Interviewer: The target is a bacterial gluconate 2-dehydrogenase subunit 3 family protein: MGLVTVALGGATAGGFIVSHSRLYPDAEPATALRFLERREYAIVAALADTLFPPGNSIGLTGMEARVPEYIDRWLDGLSADKASEYRMMLLVFEHGTLAFGLRARRFTDLPLLARERYLRRWETTRVYSRRMLATALKTSLGTAYFAHPEVRASLGVRSSCKTPADEAPREEWL

The starting design is a 69-residue minibinder: MYTIEEIKKILKEKYEGFEDFEMVLKYFVKNKEGKEMLKEFLEESLENDITEEKLYFALIIYEALKENE

This is the structural model for those sequences.
Amino acid sequence: MGLVTVALGGATAGGFIVSHSRLYPDAEPATALRFLERREYAIVAALADTLFPPGNSIGLTGMEARVPEYIDRWLDGLSADKASEYRMMLLVFEHGTLAFGLRARRFTDLPLLARERYLRRWETTRVYSRRMLATALKTSLGTAYFAHPEVRASLGVRSSCKTPADEAPREEWL
Amino acid sequence: MYTIEEIKKILKEKYEGFEDFEMVLKYFVKNKEGKEMLKEFLEESLENDITEEKLYFALIIYEALKENE
Repeated sequence: MGLVTVALGGATAGGFIVSHSRLYPDAEPATALRFLERREYAIVAALADTLFPPGNSIGLTGMEARVPEYIDRWLDGLSADKASEYRMMLLVFEHGTLAFGLRARRFTDLPLLARERYLRRWETTRVYSRRMLATALKTSLGTAYFAHPEVRASLGVRSSCKTPADEAPREEWL
Repeated sequence: MYTIEEIKKILKEKYEGFEDFEMVLKYFVKNKEGKEMLKEFLEESLENDITEEKLYFALIIYEALKENE
């Protein structure tokens, strides 16, 4: 196989020690997880916080609406193939930050404003599959959020065919 | 002077979840839409500031695409 020679800049080989147990400190689930691994839970939690941040007009954050726990139960009920596809979408989204000059900062390691910009970039890319991945993530989390009783009460809105947020995410992703 | 395998070893030591990234690469090179996404990642990684880390990841992605043409 061809050799690719890369001149190493100022970094020494093996120079970083990574603390595995504390990379996702804000991702402690409120209940035991049924399907999601800790890293995957952290990605969903970061997405929930990005989509439904503190101070939103509804009044609950995505975490207060327990969006990650809804996603965990939902994935536990999917076919293995569909759950695996969703898991892969989370990992692609988490690590896609490396392409945008974010200095090897995973999506979950970004501050809120940077997470919002990053999500917007997925939504506006010229690549259809990336836009559909972003849509699938937003739709699933939106469904989880607007299914929450306090969120629904805050809106005073009856369930209707008008908004897909009242339904489980559809299996139309890629 | 590093080979692709030496670069992978460096990134594995430096970034938690590198194994997840490798799994993602293997999954995406299996079909046209996955390859299209990887090609856009390469293009975007080179748009502006090139860091050592971006260069390393870009080289791994490029090699995966080349091997699966």

How does it sit?

Designer: Its second helix lays Val24, Tyr27 and Phe28 against a hydrophobic patch around target Met88 and Val92. The third brings Met37 and Phe41 to target Trp122 and sets glutamates against several arginines, while the fourth rests Phe57 on target Leu98. All structures and binding outcomes here are computed predictions, not measurements.

Interviewer: Binder Ser45 touches target Ala99, and their backbones hydrogen-bond. How does S45L affect the bound state?

Designer: It is predicted to be essentially unaltered, so the start remains our reference. Leucine reaches target Leu98, but the pose shifts and contacts with target Trp122, Thr125 and Arg130 are lost, perhaps cancelling the gain.

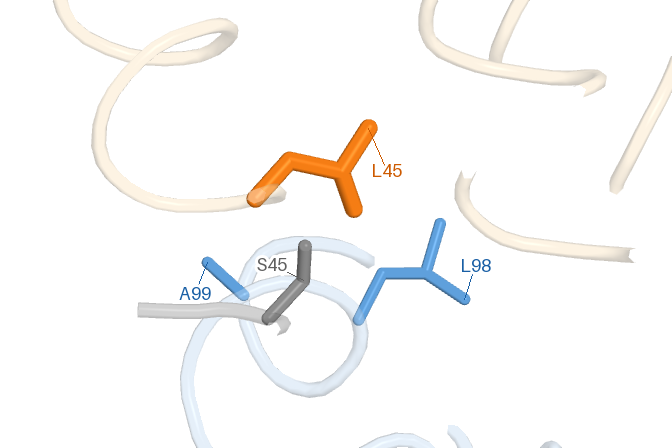
S45L beside target Leu98 and Ala99, with the old side chain gray, the new one orange and target residues blue. Each close-up shows one of several predicted models, with close polar atoms joined by dashes; the text follows the consensus of the predictions, so the two can differ.

Interviewer: Binder Met23 grazes target Met88 and Leu91. What's the outcome of M23L?

Designer: No meaningful predicted shift. The variant cannot be placed reliably, so its contacts offer no explanation.

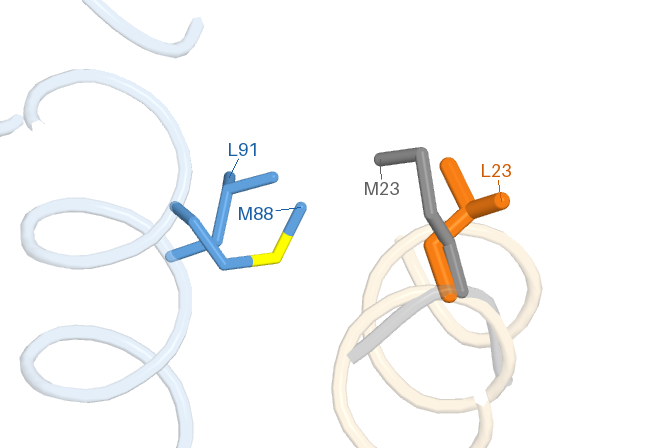
M23L laid onto the earlier pose, near target Met88 and Leu91.

Interviewer: Binder Glu40 hydrogen-bonds to target Thr125, touches Val127 and forms a salt bridge with Arg130. Suppose E40S were introduced?

Designer: Predicted binding improves greatly, making this the reference. Serine keeps the Val127 contact and hydrogen-bonds to Arg130, while binder Met37 gains target Val92. A smaller side chain may let the third helix settle better.

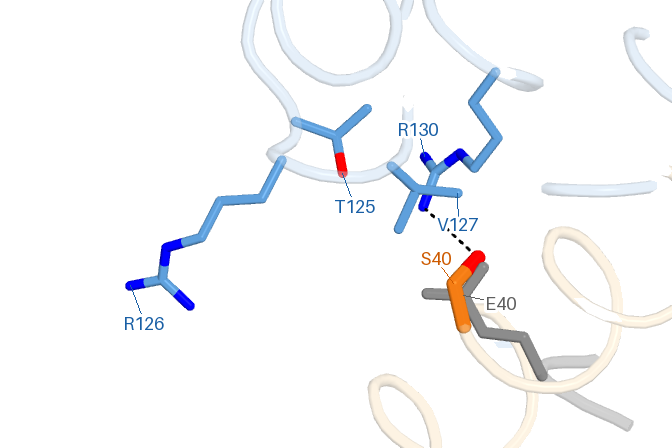
E40S with target Thr125, Arg126, Val127 and Arg130.

Interviewer: Binder Glu44 now pairs with target Arg121 and Arg130. True or false: E44I would cost binding.

Designer: True, the predicted loss is large, and no dependable pose emerges. Isoleucine probably leaves those arginines short of a negative partner.

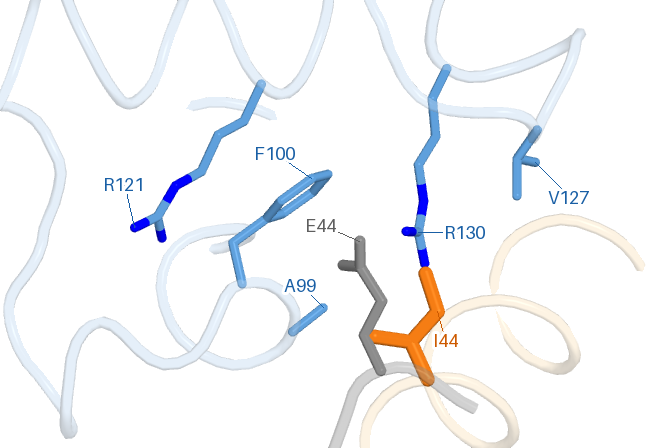
E44I with target Phe100, Arg121 and Arg130.

Interviewer: Binder Leu38, in the third helix, has no consistent target contact. What does L38F do to the bound state?

Designer: The modelled complex is stabilised, and the mutation joins the reference. Phenylalanine reaches target Val92, although binder Phe41 loses that contact here. The larger ring plausibly spans a gap that leucine cannot.

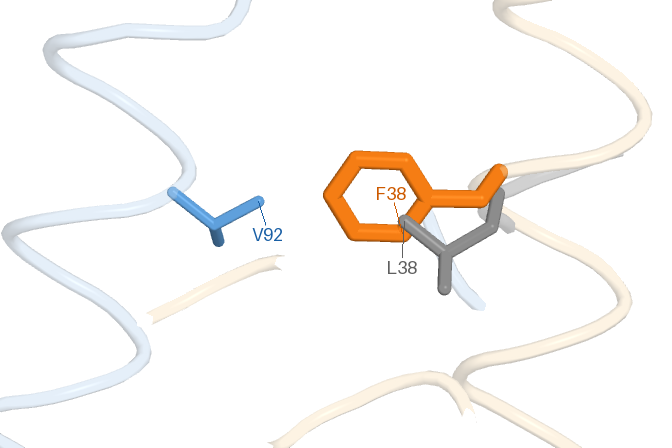
L38F beside target Val92.

Interviewer: Binder Phe57 leans on target Leu98. What comes of F57N?

Designer: A large reduction in predicted binding. Asparagine still touches Leu98 and hydrogen-bonds to its backbone, and binder Glu16 gains a salt bridge to target Arg106. These polar gains apparently cannot replace the ring's hydrophobic surface.

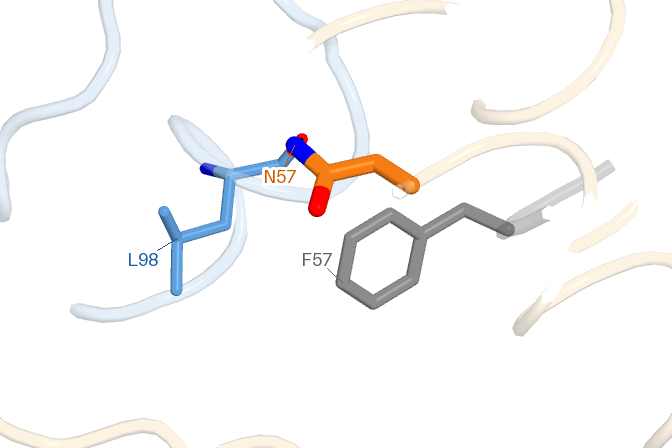
F57N beside target Leu98.

Interviewer: Binder Tyr15, in a loop, touches target Leu98 and Ala104, and binder Phe21 also meets Leu98. What would happen with Y15W+F21I?

Designer: Binding is expected to improve, and both mutations enter the reference. Trp15 hydrogen-bonds to target His95 and lies against Thr97, Leu98, Arg105 and Arg106, while Ile21 touches His95. Elsewhere, binder Asp20 gains target Leu91 and binder Phe57 gains target Ala99, though binder Ser40 loses its bond to target Arg130. Tryptophan's broad ring may help, but neither mutation can be credited alone.

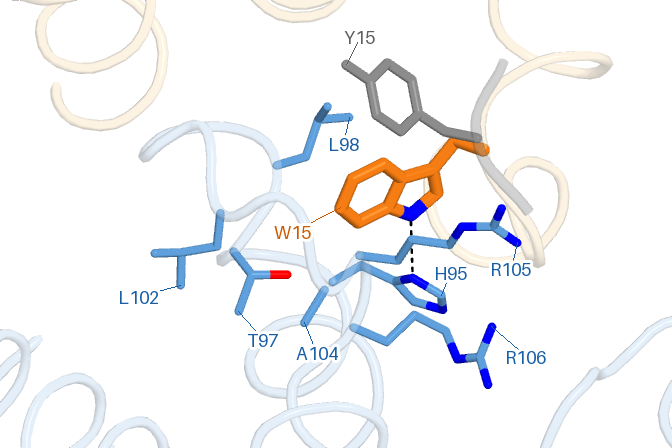
Y15W with target His95, Thr97, Leu98, Arg105 and Arg106.

Interviewer: Binder Asp20 touches target Leu91 and forms a salt bridge with Arg39. True or false: D20N would sacrifice some binding.

Designer: True, predicted binding falls. Asparagine keeps Leu91 but loses Arg39, and the pose moves. Since the side chains are similar in size, charge is the likely difference.

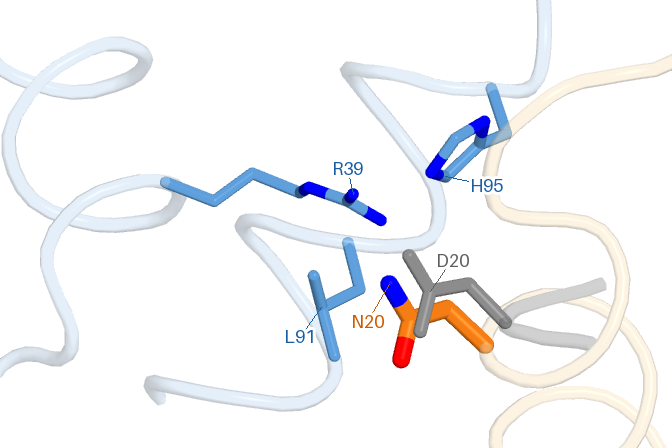
D20N with target Arg39, Leu91 and His95.

Interviewer: Binder Ser45 now only brushes target Ala99. How would you characterise the impact of S45R?

Designer: The computed bound state is strongly destabilised, with no reliable placement. A long, positive side chain may be unwelcome on this arginine-rich face, but that is conjecture.

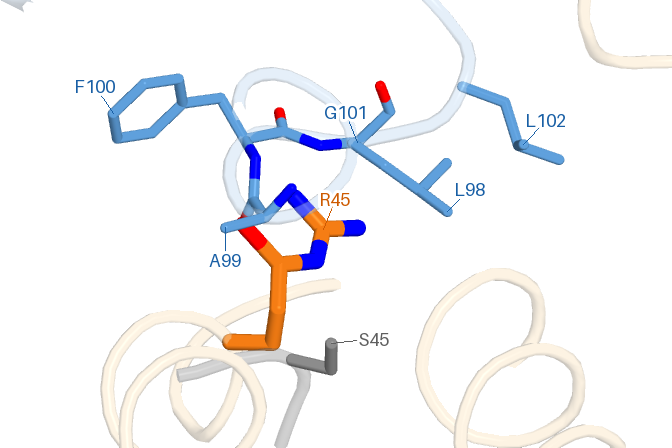
S45R with target Leu98, Ala99 and Phe100.

Interviewer: Binder Val24 contacts target Met88, Leu91 and Val92. Binder Phe41 currently sits among target Val92, Gly96, Ala99, Trp122 and Arg130. What's the outcome of V24W+F41E?

Designer: A steep predicted reduction, without a trustworthy pose. Tryptophan may crowd one site, or glutamate may bury a charge in the other. Their effects cannot be separated.

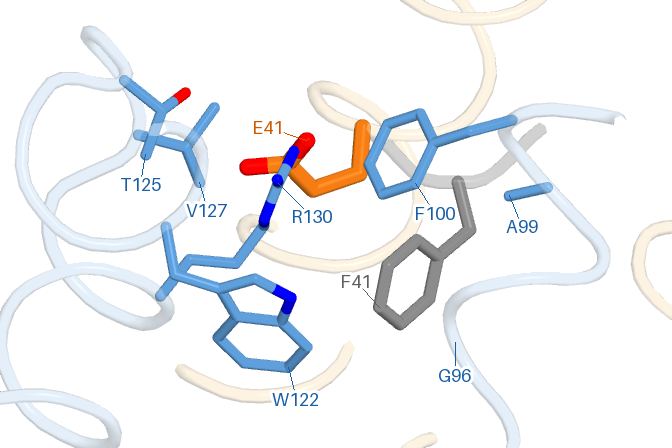
F41E laid onto the earlier pose, near target Gly96, Ala99, Trp122 and Arg130.

Interviewer: Binder Glu16 pairs with target Arg106 but lies near the like-charged Asp109, and binder Lys54 touches target Gly101. Suppose E16D+K54Y were introduced?

Designer: Binding is predicted to weaken sharply. Asp16 keeps the salt bridge and touches target Leu23, while Tyr54 meets target Ala99. The pose shifts, and binder Phe41 loses target Gly96. That rearrangement may be the cost, and either mutation could cause it.

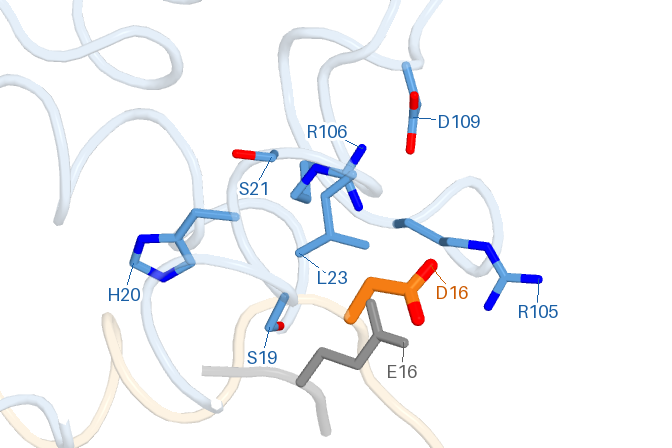
E16D with target Leu23, Arg106 and Asp109.

Interviewer: Binder Phe57 now covers target Leu98 and Ala99. True or false: F57I would lose binding.

Designer: True, according to the prediction. Isoleucine holds only Leu98. Together with the asparagine variant, this suggests the site needs the ring's reach as well as its hydrophobicity.

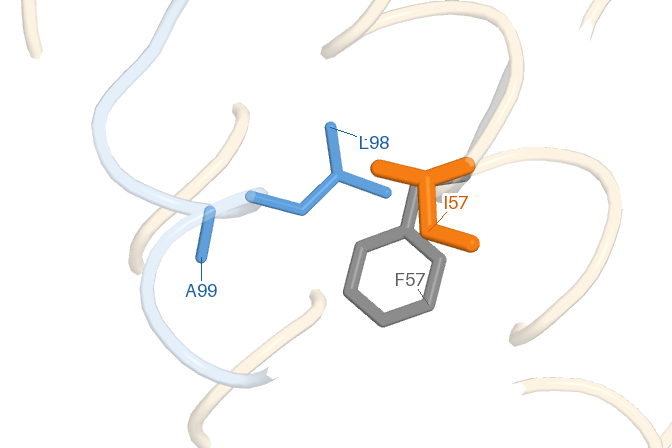
F57I beside target Leu98 and Ala99.

Interviewer: Binder Glu33 hydrogen-bonds through its backbone to target Ser129. How does E33K affect the bound state?

Designer: It is predicted to be destabilised. Lys33 makes no lasting contact and the binder shifts. Despite some new contacts, its Val24 leaves target Met88 and its Glu36 leaves target Val127. A backbone bond needs no particular side chain, so the charge reversal probably acts indirectly.

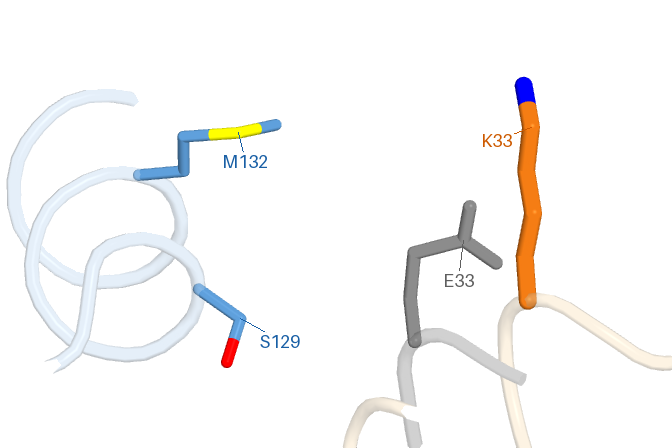
E33K with target Ser129 and Met132.

Interviewer: Binder Glu36 touches target Val127 and hydrogen-bonds to Ser129. What results from E36I?

Designer: No meaningful change in predicted binding, so the reference stands. Isoleucine only skims both residues. Perhaps the lost hydrogen bonds are worth little more than bonds to water.

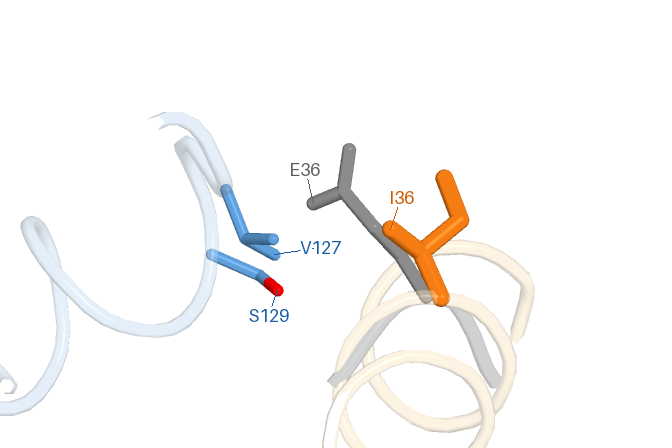
E36I near target Val127 and Ser129, with the old binder laid onto the new pose.

Interviewer: Binder Ile21 meets target His95, and binder Glu33 has that backbone bond to target Ser129. What would happen with I21A+E33D?

Designer: Binding is expected to weaken greatly. Both contacts survive, although binder Asp20 loses target Leu91, which hardly explains so large a drop. Alanine buries less surface and aspartate suits helices less well, so either might contribute.

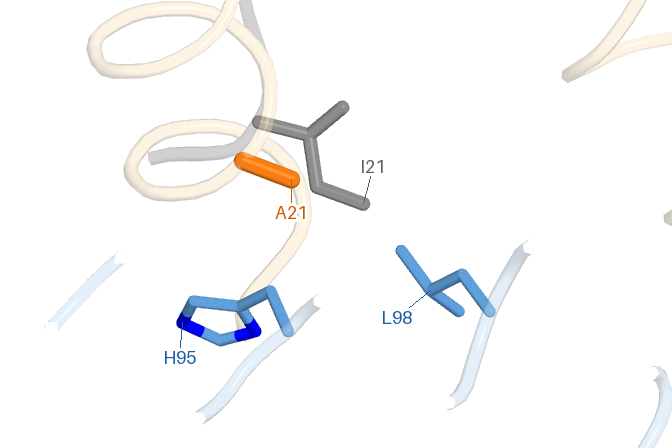
I21A with target His95 and Leu98.

Interviewer: Binder Glu53, in the fourth helix, scarcely reaches target Leu98. True or false: E53R would cost binding.

Designer: False; predicted binding is retained at about the same level, and the reference stays. Arginine lies against target Leu98 and Ala104, and binder Phe41 gains target Phe100, but the added contacts bring no evident benefit.

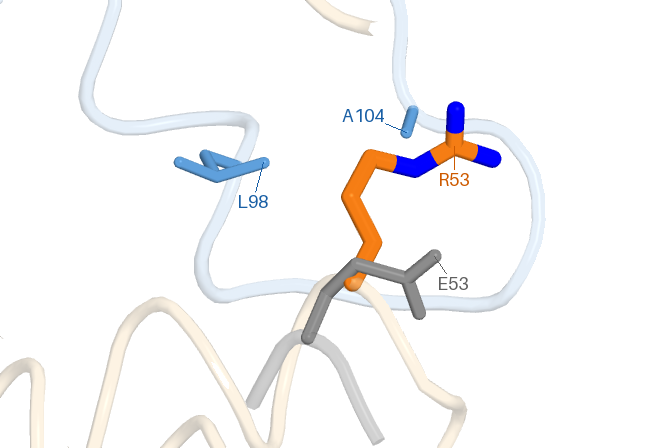
E53R with target Leu98 and Ala104.

Interviewer: Which design comes out best overall?

Designer: The one carrying Y15W+F21I+L38F+E40S, which has a confidently modelled interface and is predicted to bind far better than the start: MYTIEEIKKILKEKWEGFEDIEMVLKYFVKNKEGKEMFKSFLEESLENDITEEKLYFALIIYEALKENE

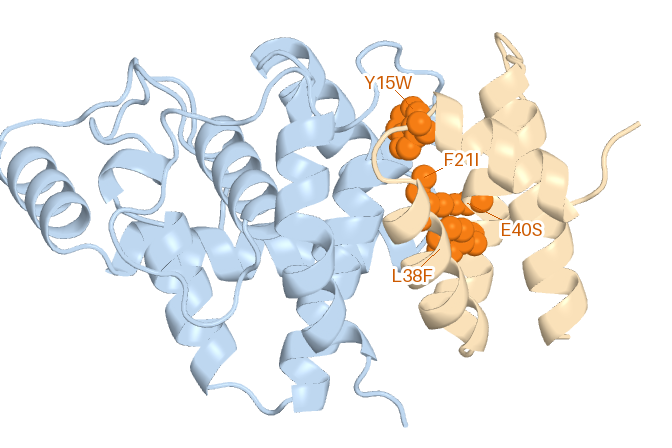
The final complex, with the target pale blue, the binder pale orange and side chains that differ from the start as orange spheres.

Interviewer: What does this target want from a binder?

Designer: The predictions favor a hydrophobic core, with binder Val24, Tyr27, Phe28, Met37, Phe38 and Phe41 covering the surface around target Met88, Val92 and Trp122. Beside it, they favor an aromatic ring at binder position 57 over target Leu98 and Ala99, and binder Trp15 with Ile21 around target His95, supported only as a pair.

They also favor acidic side chains at binder positions 20 and 44, facing target Arg39 and Arg121, but a small polar serine at 40, so each salt bridge needs judging separately. Binder positions 23, 36 and 53 tolerate the mutations tried.

In the binder, the predictions argue against neutralising Asp20 or Glu44, giving up the ring at 57, and placing lysine at 33 or arginine at 45. Bulk at 24 with charge at 41, a shorter acid at 16 with tyrosine at 54, and shorter side chains at both 21 and 33 are disfavored as combinations.